# Reviewing a minibinder for a Shewanella DUF3081 protein

A phenylalanine on a target helix, with leucine, valine and asparagine neighbors, marked the site studied here. The target was a DUF3081 family protein from Shewanella, possibly just one domain of it, and the binder had 67 residues.

Target sequence: MKNELNMTSALNAFNQVVKLGTKNDGIYRYQHIEAWHDFDGYTCYLKACGVTLSLLFHGKYHIDYQQPQQLNDFMSLIDKLSVKGQLG

Starting binder: SEEEERRIDALWELTRFTIRFAEGSEESKRRAREETIRYLRENPDMDPEIRQQHEELLRSIEESLAQ

The predicted pose of the binder on its target:
Amino acid sequence: MKNELNMTSALNAFNQVVKLGTKNDGIYRYQHIEAWHDFDGYTCYLKACGVTLSLLFHGKYHIDYQQPQQLNDFMSLIDKLSVKGQLG
Amino acid sequence: SEEEERRIDALWELTRFTIRFAEGSEESKRRAREETIRYLRENPDMDPEIRQQHEELLRSIEESLAQ
Repeated sequence: MKNELNMTSALNAFNQVVKLGTKNDGIYRYQHIEAWHDFDGYTCYLKACGVTLSLLFHGKYHIDYQQPQQLNDFMSLIDKLSVKGQLG
Repeated sequence: SEEEERRIDALWELTRFTIRFAEGSEESKRRAREETIRYLRENPDMDPEIRQQHEELLRSIEESLAQ
């Protein structure tokens, strides 16, 4: 398994942003993390650290980033948020 | 794997119920409560950690409705 993304952590993080965040124009914001969704296609989105994560149908995903450090920062943030929402 | 797929499905359902609760109306909260209860009953073998998350959501909904 060479997949760095843990789908469980990603969905847990998404749920935390929806639970803890404020919704404006279809976007939930919790601190510096944005989340939104499209249930017609079973797609959920998370954006932080300059990274956009798309969680897709059948457990597939796409990650859009420019620099590896951004991805590393994003993955750390997702893991911390997924456990307890402990971002500060 | 089939076990991982079941876990992911349970988390997607948690996500759907969480979004319903976040809509904020009494009707949406009651619906989220009903959906969560039904899912817990229909899926007794759910991953224990994910089951706990559904149970926590249910408690949050019930506290909100009791207000």

All structures and changes in binding came from computer prediction, with nothing measured at the bench.

The starting binder engaged mainly through its first helix. Its Ile8, Leu11, Thr15 and Thr18 lay against helical target residues from Met7 to Val18, while its Trp12, Ile19 and Ala22 reached the target's strands. Each variant added one mutation to the reference, the best design up to that point.

## 1. I19Y

I19Y ranked worse than the starting design. The binder's Ile19 had packed against target Phe14 and His37. Tyrosine kept His37 and hydrogen-bonded to the backbone of target Gly41, but lost Phe14. Binder Trp12 also picked up target Phe57. These gains apparently did not repay the loss of nonpolar packing on Phe14.

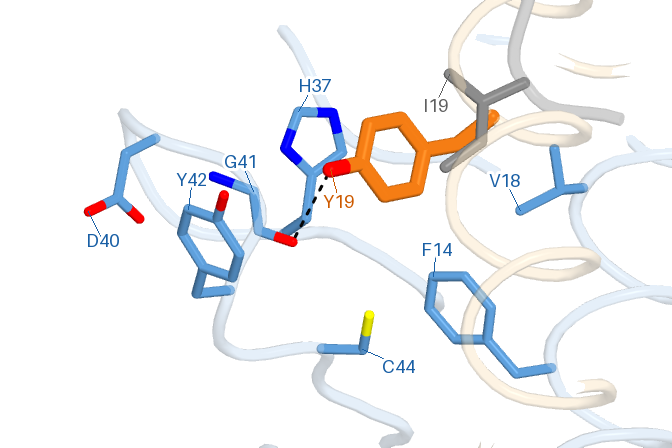
I19Y near target Phe14, His37 and Gly41, with the old side chain gray, the new one orange and target residues blue. These views use one predicted model apiece and draw its polar contacts as dashes; the description keeps to bonds found in a majority of the models.

## 2. I19M

The predicted effect of I19M was negative. Methionine touched target Phe14 and His37 just as isoleucine had, so the contacts did not explain the result. Taken with the tyrosine variant, it suggested that this spot favored a compact, branched side chain over a longer one.

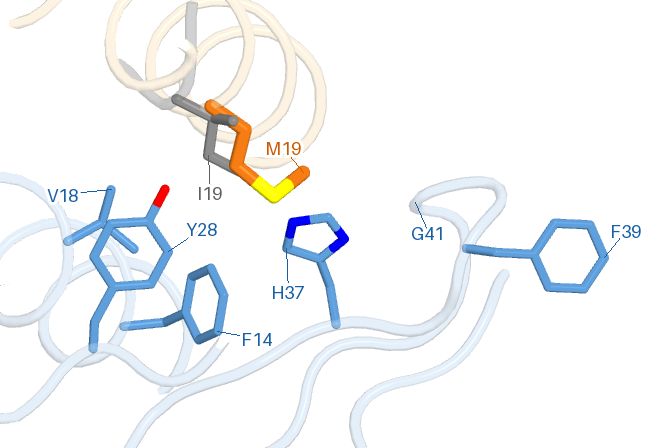
I19M beside target Phe14, Val18 and His37.

## 3. Q53D

Q53D left predicted affinity about where it was. On the binder's third helix, Gln53 had hydrogen-bonded to target Asn12, whereas aspartate formed a salt bridge with target Lys84. Trading one polar link for another seemed an even exchange, and glutamine stayed.

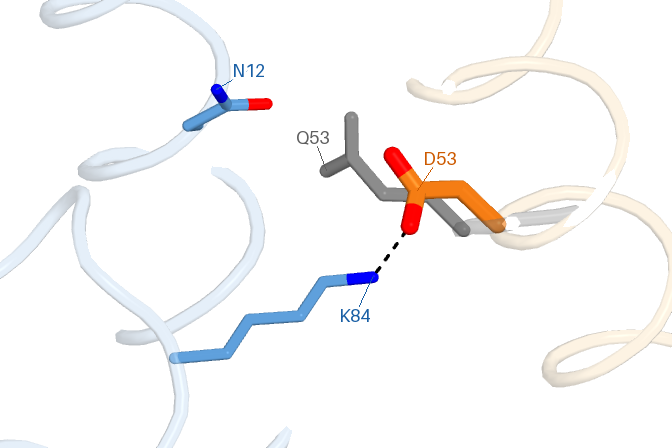
Q53D with target Asn12 and Lys84.

## 4. T15F

T15F was inferior by the score. Binder Thr15 had both packed on target Phe14 and hydrogen-bonded to target Asn15. The phenylalanine variant could not be placed reliably, leaving its contacts unknown. A bulky ring with no hydroxyl may have been a poor fit for this central position.

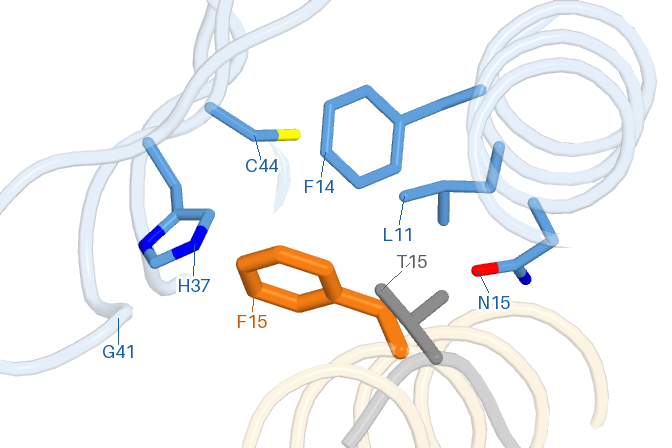
T15F among target Leu11, Phe14, Asn15 and His37.

## 5. E13V

With E13V, predicted affinity rose, and the variant became the reference. Neither glutamate nor valine at this first-helix position touched the target consistently, but the neighboring binder Trp12 gained contact with target Phe57. Removing a charge near that nonpolar ring may have helped, though any such effect was indirect.

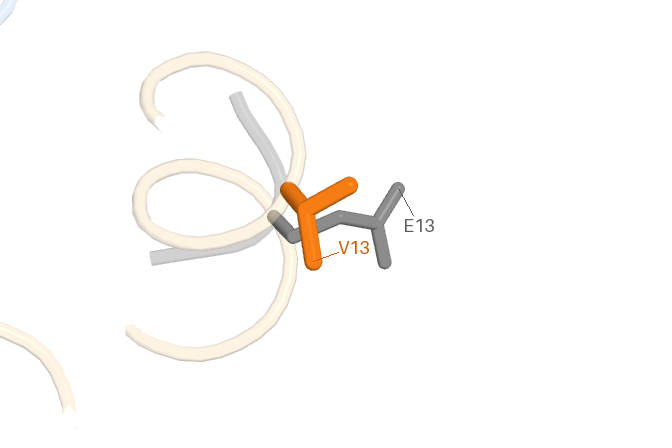
E13V, with no target residue near enough to be drawn.

## 6. W12F

W12F was expected to be a weaker binder than the reference. Like tryptophan, phenylalanine packed against target Leu11, Cys44, Leu55, Leu56 and Phe57, and binder Asp9 even gained a hydrogen bond to the backbone of target His58. The contacts gave no clear reason for the decline. Phenylalanine may have suffered from covering less surface while offering no polar group in return.

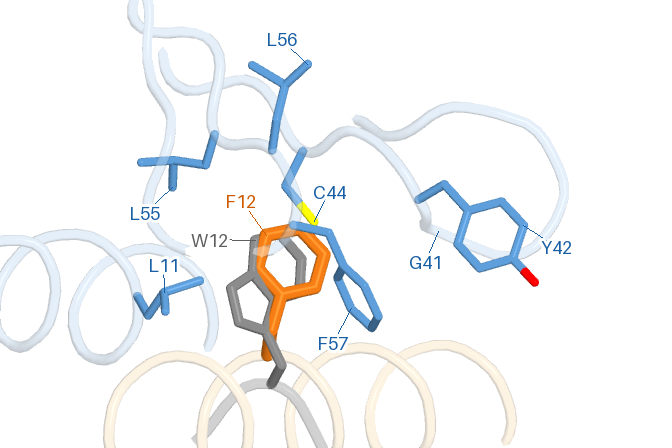
W12F amid target Leu11, Cys44, Leu55, Leu56 and Phe57.

## 7. E56Y

E56Y lowered predicted affinity. Glu56, on the binder's third helix, had no lasting contact with the target. Tyrosine reached the target's last residue, Gly88, packing on it and hydrogen-bonding to its backbone, while the bond from binder Gln53 to target Asn12 disappeared. Chain ends are often mobile, so the new contact may have been worth little.

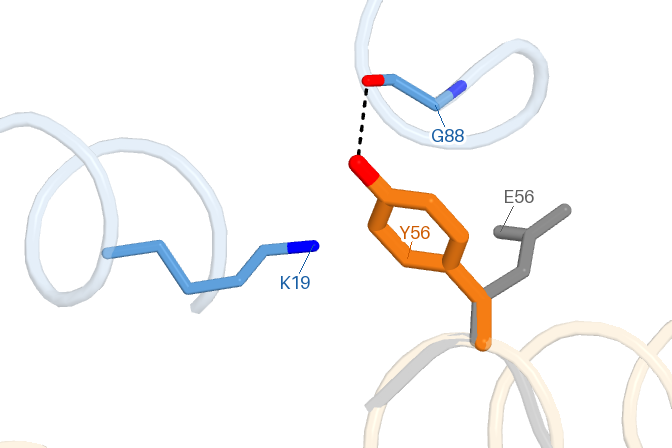
E56Y near target Lys19 and Gly88.

## 8. L14A

L14A ranked far worse than the reference. Binder Leu14 had only grazed target Asn15, and alanine made no consistent contact. So small a loss hardly accounted for so large a drop. A big side chain here may have supported the binder's own helix packing or sheltered the interface edge.

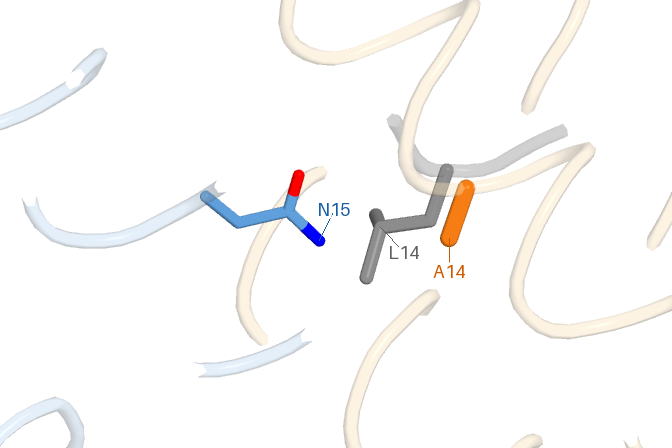
L14A opposite target Asn15.

## 9. T18L

T18L had a positive predicted effect and was carried forward. Binder Thr18 had touched only target Val18, while leucine also spread over target Asn15 and Lys19. Its larger nonpolar surface probably suited the valine and the lysine's hydrocarbon stem, and leucine is also the better helix former. The gain came even though binder Trp12 lost target Phe57 and binder Gln53 lost its bond to target Asn12.

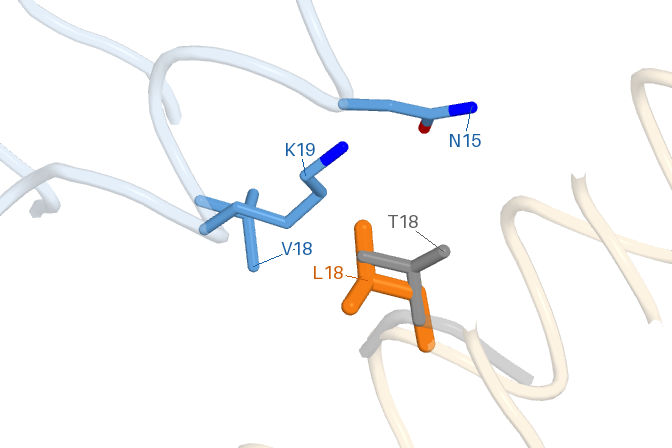
T18L against target Asn15, Val18 and Lys19.

## 10. L14Y

L14Y was superior by the score and took over as the reference. Where leucine had merely brushed target Asn15, tyrosine packed against it, and the hydrogen bond between binder Gln53 and target Asn12 returned. Together with the alanine result, this suggested that position 14 rewarded a side chain large enough to cover the asparagine.

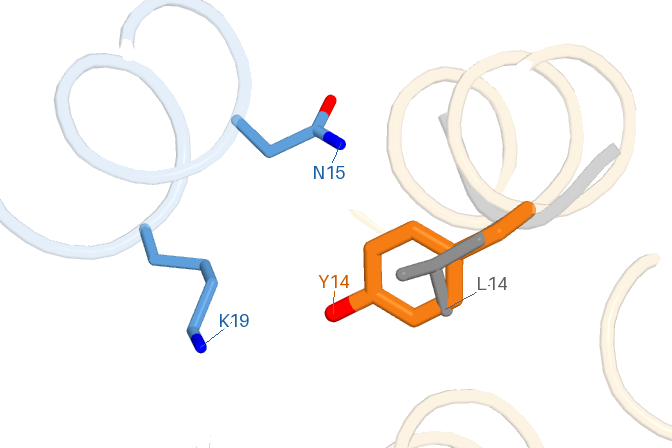
L14Y alongside target Asn15 and Lys19.

## 11. E23W

Predicted affinity fell with E23W. Both glutamate and tryptophan at this first-helix position made only glancing contact with target Lys23, so the contacts offered no explanation. Possibly the large ring was a liability where it found nothing to bury itself against.

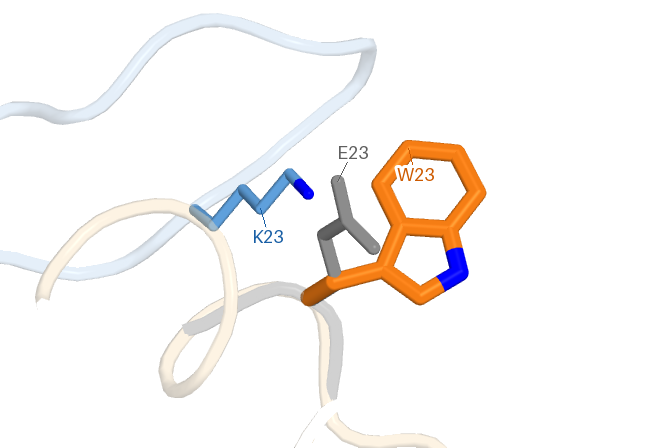
E23W near target Lys23.

## 12. E23K

E23K ranked about level with the reference and was not kept. The faint contact between binder Glu23 and target Lys23 vanished. Since reversing the charge made little difference, attraction between the two had probably contributed little.

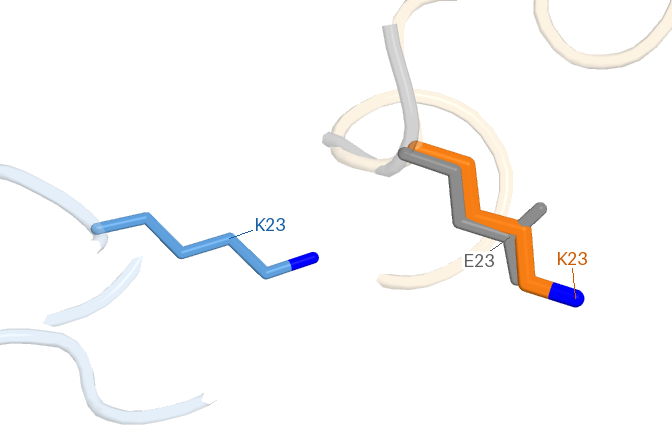
E23K with target Lys23.

## 13. L18M

L18M ranked worse than the reference. Methionine retained target Val18 and Lys19 but gave up Asn15, and binder Glu4 lost a hydrogen bond to target Thr8. Threonine had also missed Asn15, so leucine's branched tip appeared to cover this patch best of the three.

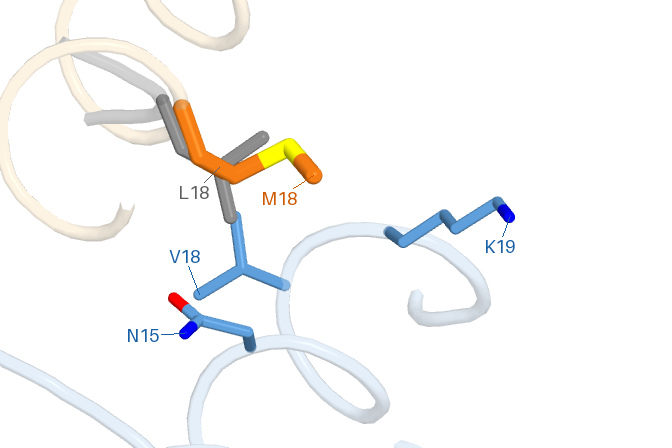
L18M facing target Asn15, Val18 and Lys19.

## 14. E23Q

The predicted effect of E23Q was essentially neutral, and glutamate remained. Glutamine lost the marginal contact with target Lys23. Acidic, basic and uncharged polar residues had all performed alike, as would be expected of a position facing mostly solvent.

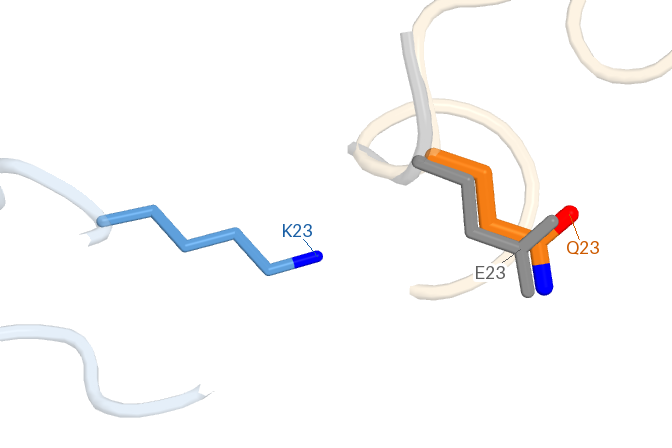
E23Q close to target Lys23.

## 15. W12H

W12H was expected to be a stronger binder and became the reference. Binder Trp12 had packed on target Leu11, Cys44, Leu55 and Leu56. Histidine kept Leu11 and Leu56, exchanged the others for Phe57, and hydrogen-bonded to the backbone of target Gly41 and Tyr42. Phenylalanine had done worse than tryptophan, so a smaller ring alone was unlikely to be the reason. More probably, histidine's ring nitrogens were well placed to pair with the loop's backbone.

Nearby, binder Glu5 gained packing on target His58, and binder Asp9 packed on target Phe57 and hydrogen-bonded to the His58 backbone. Binder Glu4 lost its bond to target Thr8 and binder Ala22 left target Tyr28, hinting at a shift in how the helix sat.

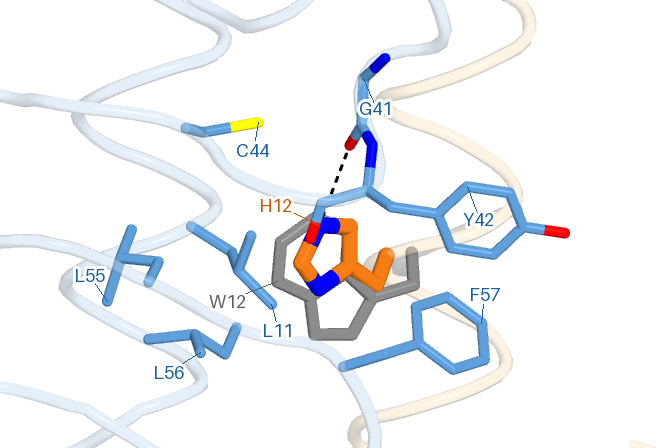
W12H among target Leu11, Gly41, Tyr42, Leu56 and Phe57.

## 16. R7K

R7K produced no real change in rank, and arginine was retained. Binder Arg7 had hydrogen-bonded to target Thr8, which lysine scarcely reached. That bond therefore seemed dispensable, at least while the positive charge remained.

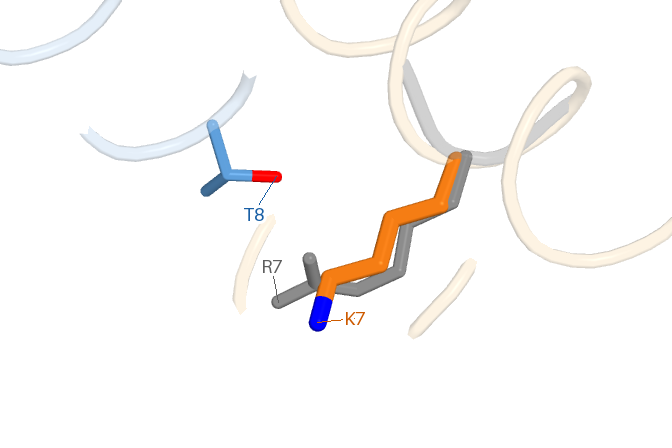
R7K next to target Thr8.

## The final design and what the target favors

The best design overall carried E13V, T18L, L14Y and W12H. It ranked far better than the start, and its interface was predicted with confidence.

Final binder: SEEEERRIDALHVYTRFLIRFAEGSEESKRRAREETIRYLRENPDMDPEIRQQHEELLRSIEESLAQ

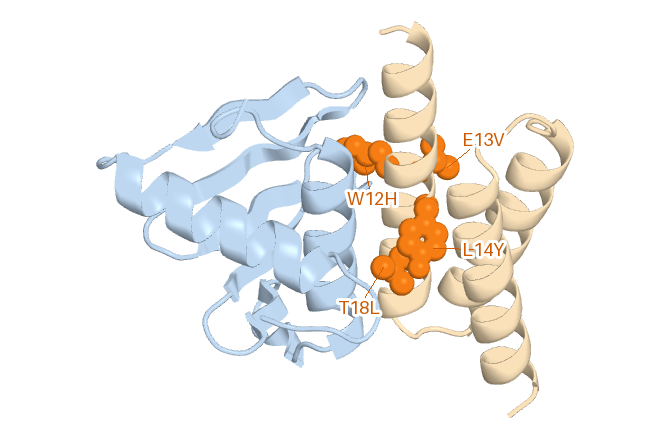
The whole final complex, with the target pale blue, the binder pale orange and side chains that differ from the start as orange spheres.

The predictions favored a binder whose first helix paired nonpolar packing with well-placed polar groups. Against the target's helix, they preferred leucine at binder position 18, covering Asn15, Val18 and Lys19, and tyrosine at 14, which in the final model packed on Asn15 and hydrogen-bonded to Lys19. Binder Thr15 and Ile19 were best left in place against target Phe14, with the threonine also bonding to target Asn15.

Toward the target's loops and strands, they favored histidine at binder position 12, bonding to the Gly41 and Tyr42 backbone, and valine at 13, which ended up against target Phe57. Binder Ile8 and Leu11 packed on the target's helix, Asp9 bonded to target His58, and Arg16 bonded to the backbone of target Asp40, but these positions were never varied.

Binder positions 7, 23 and 53 tolerated the polar swaps tried. The predictions argued against alanine at 14, methionine at 18 or 19, phenylalanine at 12, and bulky aromatic rings at 15, 19, 23 or 56.